Biochemist: How does the starting minibinder sit on its target, a metal dependent phosphohydrolase from Nitrosomonadales?

Target: MAFLTTFTGRKVDYANPQPDQINIIDIATALSRECRYAGHASHFYSVAQHSVLCSRIALPEFAIEVLLHDAAEAYLKDIPSPLKAMLPDYKLLEERFDQAVRVHFGLPEQPSPAVKEADNILLVTEIRDLFGGRVLHKTPIAAEPMSDRIWPLSPETAKDQFMDRFNFLSR

Starting design: MLIRRLPGGILLIPANIEPRSVLIRVTLPEGRKGVALAEFQEDNRAIRDVLVGDRRFRVTVRLDDDGELSATIRELPQ

The predicted pose of the binder on its target:
Amino acid sequence: MAFLTTFTGRKVDYANPQPDQINIIDIATALSRECRYAGHASHFYSVAQHSVLCSRIALPEFAIEVLLHDAAEAYLKDIPSPLKAMLPDYKLLEERFDQAVRVHFGLPEQPSPAVKEADNILLVTEIRDLFGGRVLHKTPIAAEPMSDRIWPLSPETAKDQFMDRFNFLSR
Amino acid sequence: MLIRRLPGGILLIPANIEPRSVLIRVTLPEGRKGVALAEFQEDNRAIRDVLVGDRRFRVTVRLDDDGELSATIRELPQ
């Protein structure tokens, strides 16, 4: 049996994650402590802050899905794409967790295009703001960055903002 | 939701009103887009500079007494 005991005391079955094992407080807590870019940005920058920013630039009908698009990383971590490509079993687990999250929150089974659109805008914005002038070797992305500058938040503030955003969108 | 079409083929979409904020999207004729978040002041105006590439646009969004949005846009010199 392969279980994770979460922040709220829930047991999550890594072999077969179920929607009723998913909880928003566990997600906000874990994502606010999870570094983007494997910790190699110039400062701490959480998946939670990324998720909130993506949701704020999405149209309202997609905003909750966009907020939660990386929620599986609360259980599986944010793994760099080159490493993930070497780990096919991890990719299978990621797909299973994505489905459990989507069922739990009532999200569309297939990702809306708004998810990729927001994520691309935030990626170019994050590269602009969070790498201290370092040049990253990446496939070109045909998105313009946000006009707003990203100011990295502490884990505690990022968690609070993630929960506030979720509660607002769930009304 | 008001879509405002401006000189030069520029589209302005003040699309998302959250508590005291609005999403502004400027689309150029060639399809490039810039986005920004703007905060409404006490006079129900929200002013934000929106970047699209190396071009900068000042957008003013007004929320009137009927709850309708209107907007003006001006390109700023580089």

Structural biologist: Nothing here is measured; the structures and all effects on binding are computed predictions. The binder's fourth and fifth strands lie along a target loop, where binder Val35 and Leu51 hydrogen-bond through their backbones to Ser147. Binder Leu23, Leu37 and Glu18 rest on the target's helical Ile57, Arg56 and Phe168, respectively. Salt bridges join binder Arg25 and Lys33 to target Glu117, Arg32 to target Glu144, and Arg48 to target Asp148.

Biochemist: Call the best design so far the reference. What do P19D, in a loop, and L37M, on strand 4, do together?

Structural biologist: Predicted affinity is lower, so the start remains the reference. Met37 keeps the backbone hydrogen bond to target Asp148, but leans on that residue instead of Arg56. Position 19 has no lasting contact before or after, while binder Ile3 gains one with target Pro60. Leaving Arg56 may be costly, but this trial cannot separate the replacements.

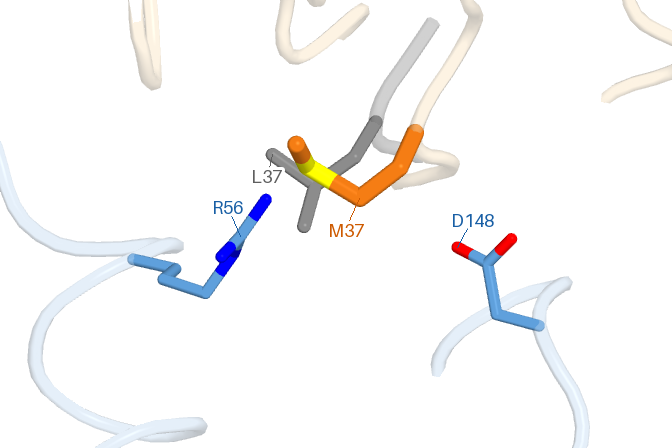
L37M near target Arg56 and Asp148, with the old side chain gray, the new one orange and target residues blue. Throughout, dashed lines are the polar contacts of just the one model drawn; the description keeps to bonds found in a majority of the models.

Biochemist: What about R32N with A36D, both on strand 4?

Structural biologist: The pair is predicted to bind far more weakly, and the variant cannot be placed reliably. It gives up the arginine that pairs with target Glu144 and puts an acid where Ala36 grazes target Ser147 and Asp148. Either replacement could plausibly suit this acidic loop poorly.

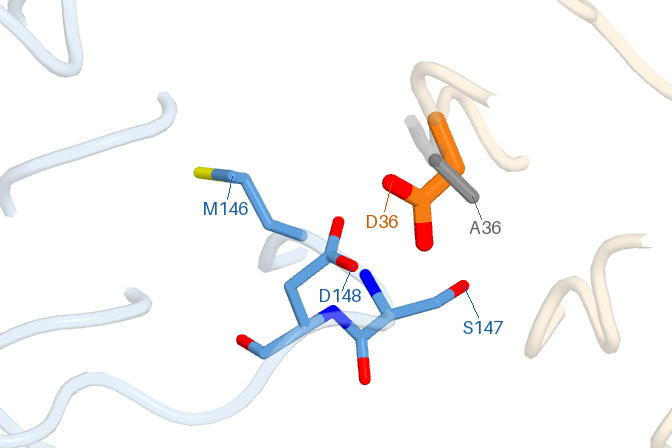
A36D with target Met146, Ser147 and Asp148, the variant laid onto the earlier design's pose.

Biochemist: And R48K with L51V, on strand 5?

Structural biologist: This design is predicted to bind more tightly and becomes the reference. Lys48 preserves the salt bridge to target Asp148, and Val51 the backbone bond to target Ser147, while binder Leu37 gains packing against target Met146. Valine's preference for strands may help, though neither replacement can be credited alone.

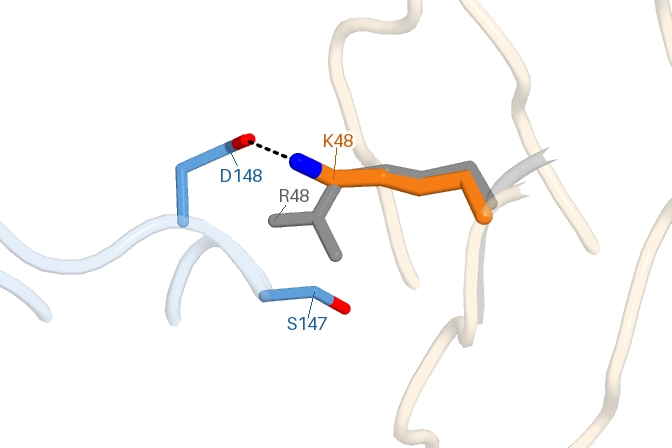
R48K beside target Ser147 and Asp148.

Biochemist: How does R25K fare, on strand 3?

Structural biologist: It lowers predicted affinity. Arg25 forms a salt bridge with target Glu117, whereas lysine only brushes that residue and Ile57. The charge is unchanged, so arginine's longer reach or broader charged group probably matters here.

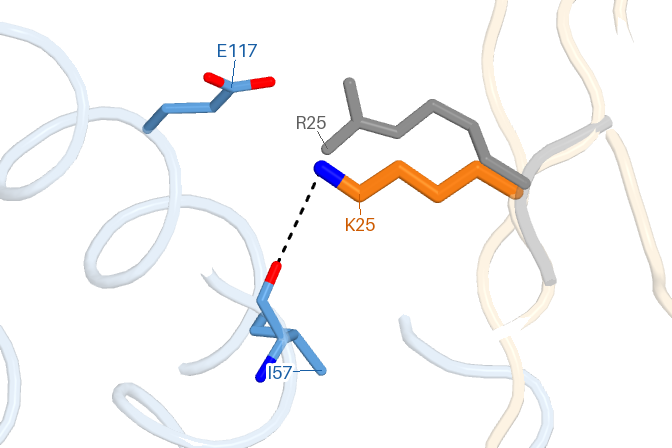
R25K with target Ile57 and Glu117.

Biochemist: What happens with R32N alone?

Structural biologist: Predicted affinity is far lower. The short, neutral asparagine scarcely reaches target Glu144, and the salt bridge disappears. That suggests an important charge pair, and its loss could explain the earlier result with A36D, although the aspartate's own effect remains unknown.

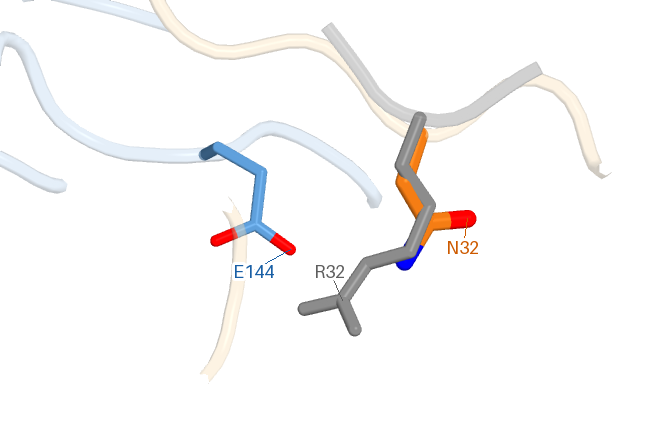
R32N beside target Glu144.

Biochemist: What does I3H do, in the loop near the binder's amino terminus?

Structural biologist: The variant is predicted to bind more tightly and takes over as the reference. Ile3 lightly touches target Leu59, while histidine has no persistent partner. Elsewhere, binder Glu18 gains a salt bridge to target Arg56, so the benefit may be indirect.

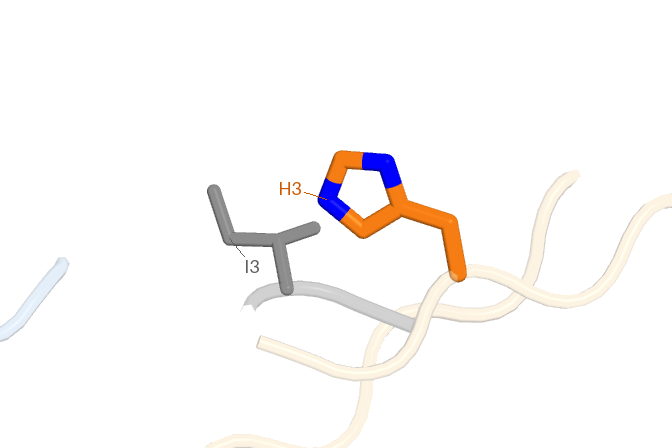
I3H, with the old binder laid onto the new pose and no target residue close enough to draw.

Biochemist: And N16L, on strand 2?

Structural biologist: Predicted affinity is higher, and Leu16 is carried forward. In the starting design Asn16 hydrogen-bonds to the backbone of target Ala58, but by now it merely skims target Pro60, as does leucine. Binder Arg25 gains packing on target Leu59. A nonpolar residue may suit this neighborhood, but its own contacts do not explain the gain.

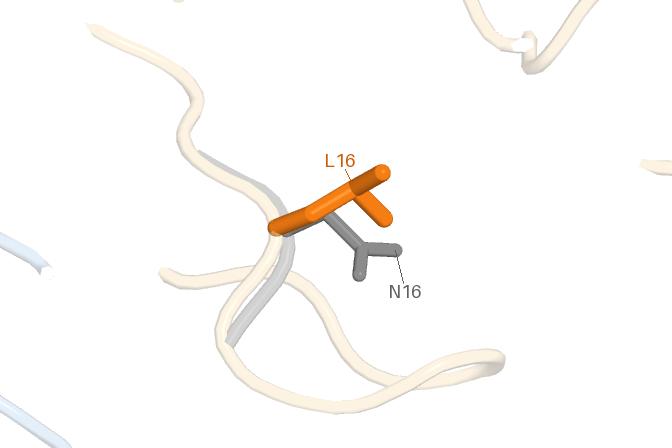
N16L, with no target residue near enough to draw.

Biochemist: How about L23I on strand 3 with E39I on strand 4?

Structural biologist: Together they are predicted to bind much more weakly, and no dependable pose emerges. In the reference, Leu23 lies against target Ile57, and Glu39 pairs with target Arg56. One replacement reshapes a hydrophobic contact and the other removes a charge; either or both could be responsible.

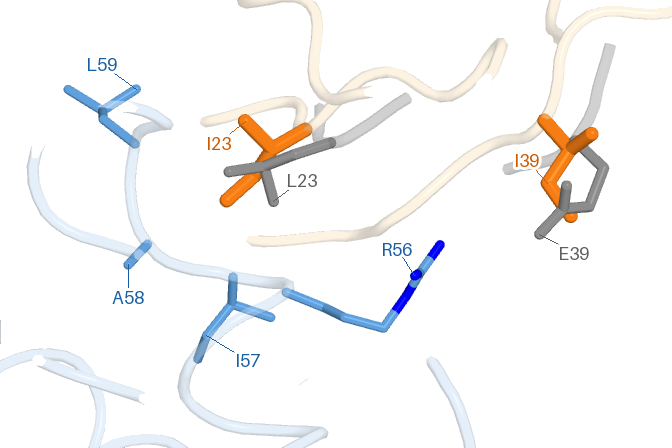
L23I and E39I with target Arg56, Ile57, Ala58 and Leu59.

Biochemist: What if V51L restores the leucine on strand 5?

Structural biologist: Predicted affinity is about the same, and the reference keeps valine. Both residues bond to target Ser147 through the backbone, which probably explains why either side chain serves.

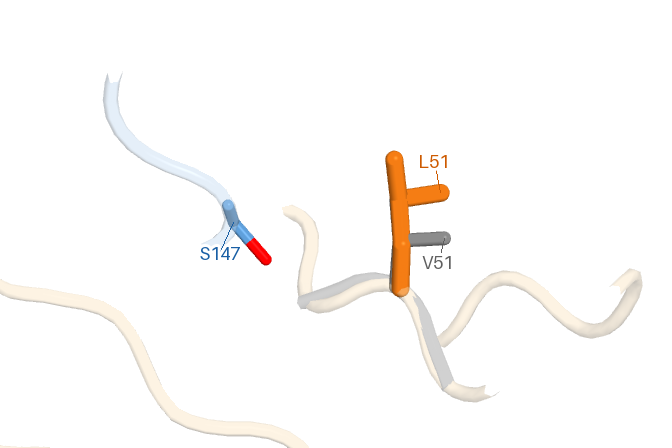
V51L beside target Ser147.

Biochemist: What comes of the loop replacement P19V?

Structural biologist: That design is predicted to bind far more weakly. In the current reference Pro19 sits against target Phe168, which valine hardly touches. Proline's ring can stack on an aromatic face and also restricts the backbone, so both packing and loop shape may suffer.

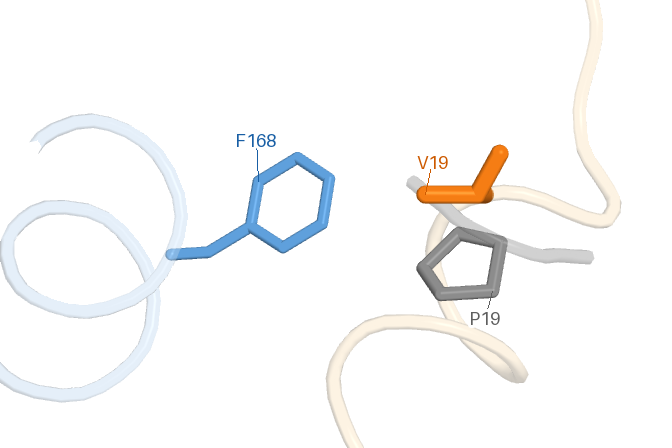
P19V beside target Phe168.

Biochemist: And L23V, on strand 3?

Structural biologist: There is essentially no change in predicted affinity, so Leu23 stays. Valine still meets target Ile57. Binder Arg25 gains a hydrogen bond to that residue's backbone and binder Leu37 gains packing on target Asp148, while binder Val35 loses a hydrogen bond to target Ser147. These shifts may offset each other.

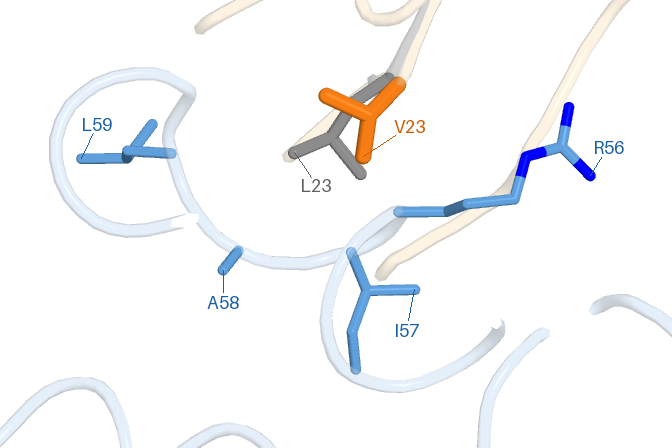
L23V with target Arg56, Ile57, Ala58 and Leu59.

Biochemist: What about H3I, reversing the earlier loop replacement, with I73A on strand 7?

Structural biologist: The combination has higher predicted affinity and becomes the reference. Neither position holds a steady contact with the target, before or after. However, binder Ser21 gains a hydrogen bond to target Arg56, and binder Val52 settles against target Glu144. The binder may sit a little differently, but the trial does not isolate a cause.

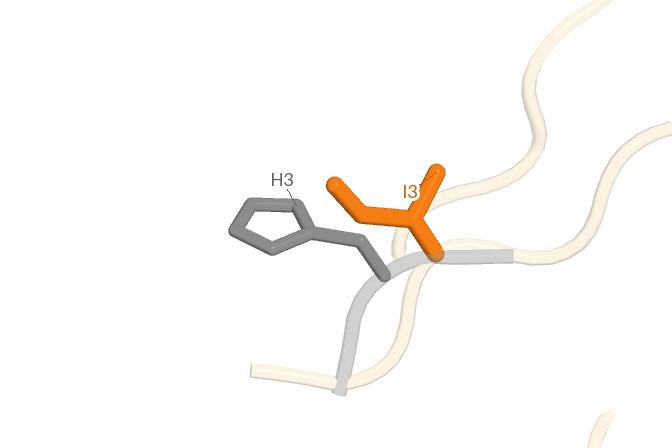
H3I, with no target residue close enough to show.

Biochemist: How does P19G fare in its loop?

Structural biologist: Predicted affinity is much lower, and the binder's placement becomes uncertain. Glycine has no side chain to lay against target Phe168 and allows far more backbone freedom. As with valine, the result suggests that proline's shape or stiffness matters.

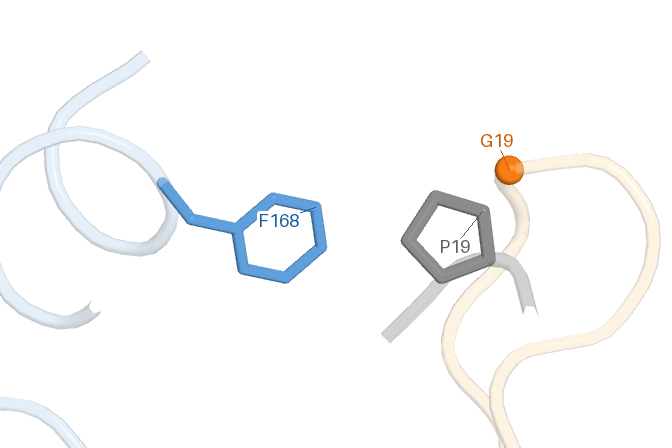
P19G with target Phe168, the variant laid onto the earlier design's pose.

Biochemist: And L37I, on strand 4?

Structural biologist: It is predicted to bind about as tightly, leaving the reference unchanged. Isoleucine loses contact with target Met146 but retains the packing on target Arg56 and Ile57 and the backbone bond to target Asp148. Those retained contacts appear sufficient.

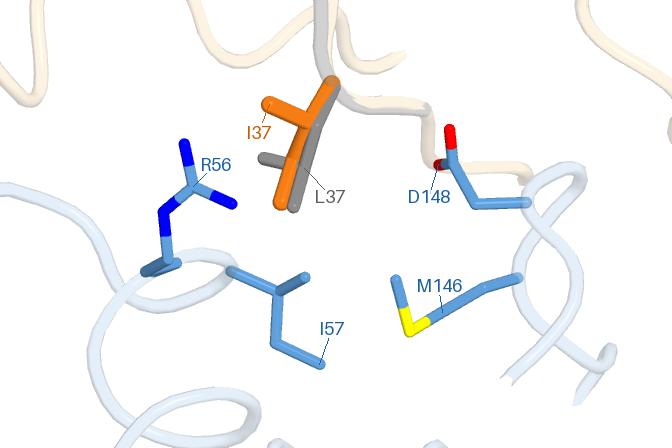
L37I among target Arg56, Ile57, Met146 and Asp148.

Biochemist: What does L23F do on strand 3?

Structural biologist: The variant is predicted to bind more weakly. Phenylalanine still rests on target Ile57, so the contacts alone give no explanation. Since valine is tolerated, the aromatic ring may simply be too bulky.

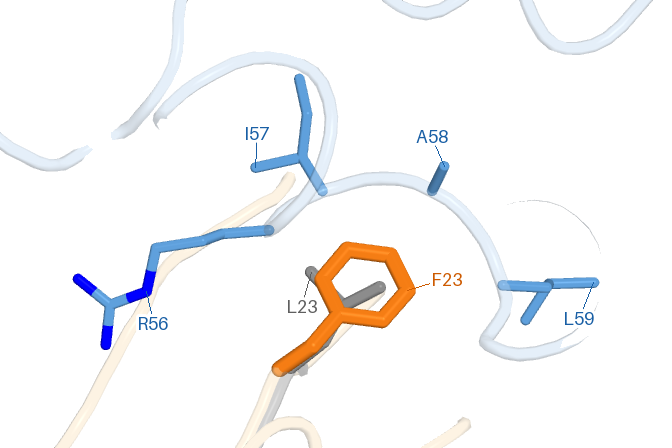
L23F with target Arg56, Ile57, Ala58 and Leu59.

Biochemist: Which design is best overall?

Structural biologist: The one carrying N16L, R48K, L51V and I73A, with isoleucine back at position 3. Its predicted affinity is far higher than the start's, and its interface is modelled with confidence.

Best design: MLIRRLPGGILLIPALIEPRSVLIRVTLPEGRKGVALAEFQEDNRAIKDVVVGDRRFRVTVRLDDDGELSATARELPQ

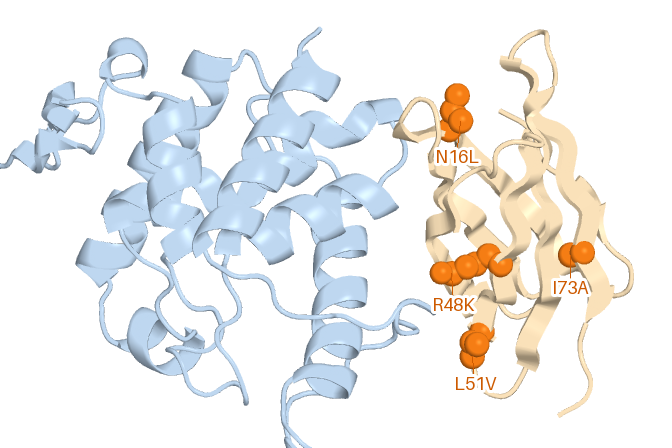
The whole final complex, with the target pale blue, the binder pale orange and side chains that differ from the start as orange spheres.

Biochemist: So what does this target want from a binder?

Structural biologist: The predictions favor backbone hydrogen bonds from binder positions 35, 37, 51 and 53 to the target loop spanning Glu144 to Asp148, surrounded by complementary charges. Binder Arg32 pairs with target Glu144, Arg25 and Lys33 with target Glu117, and Lys48 with target Asp148. On the basic side, binder Glu18 and Glu39 meet target Arg56, with Glu18 also reaching target Arg165.

For packing, they favor proline at binder position 19 against target Phe168, leucine or valine at 23 against target Ile57, and leucine or isoleucine at 37 against target Arg56 and Ile57. Binder Val35 covers target Ile121 and Met146, while position 51 accepts valine or leucine. They argue against shortening Arg25 to lysine, neutralizing Arg32, replacing Pro19 or putting an aromatic ring at 23.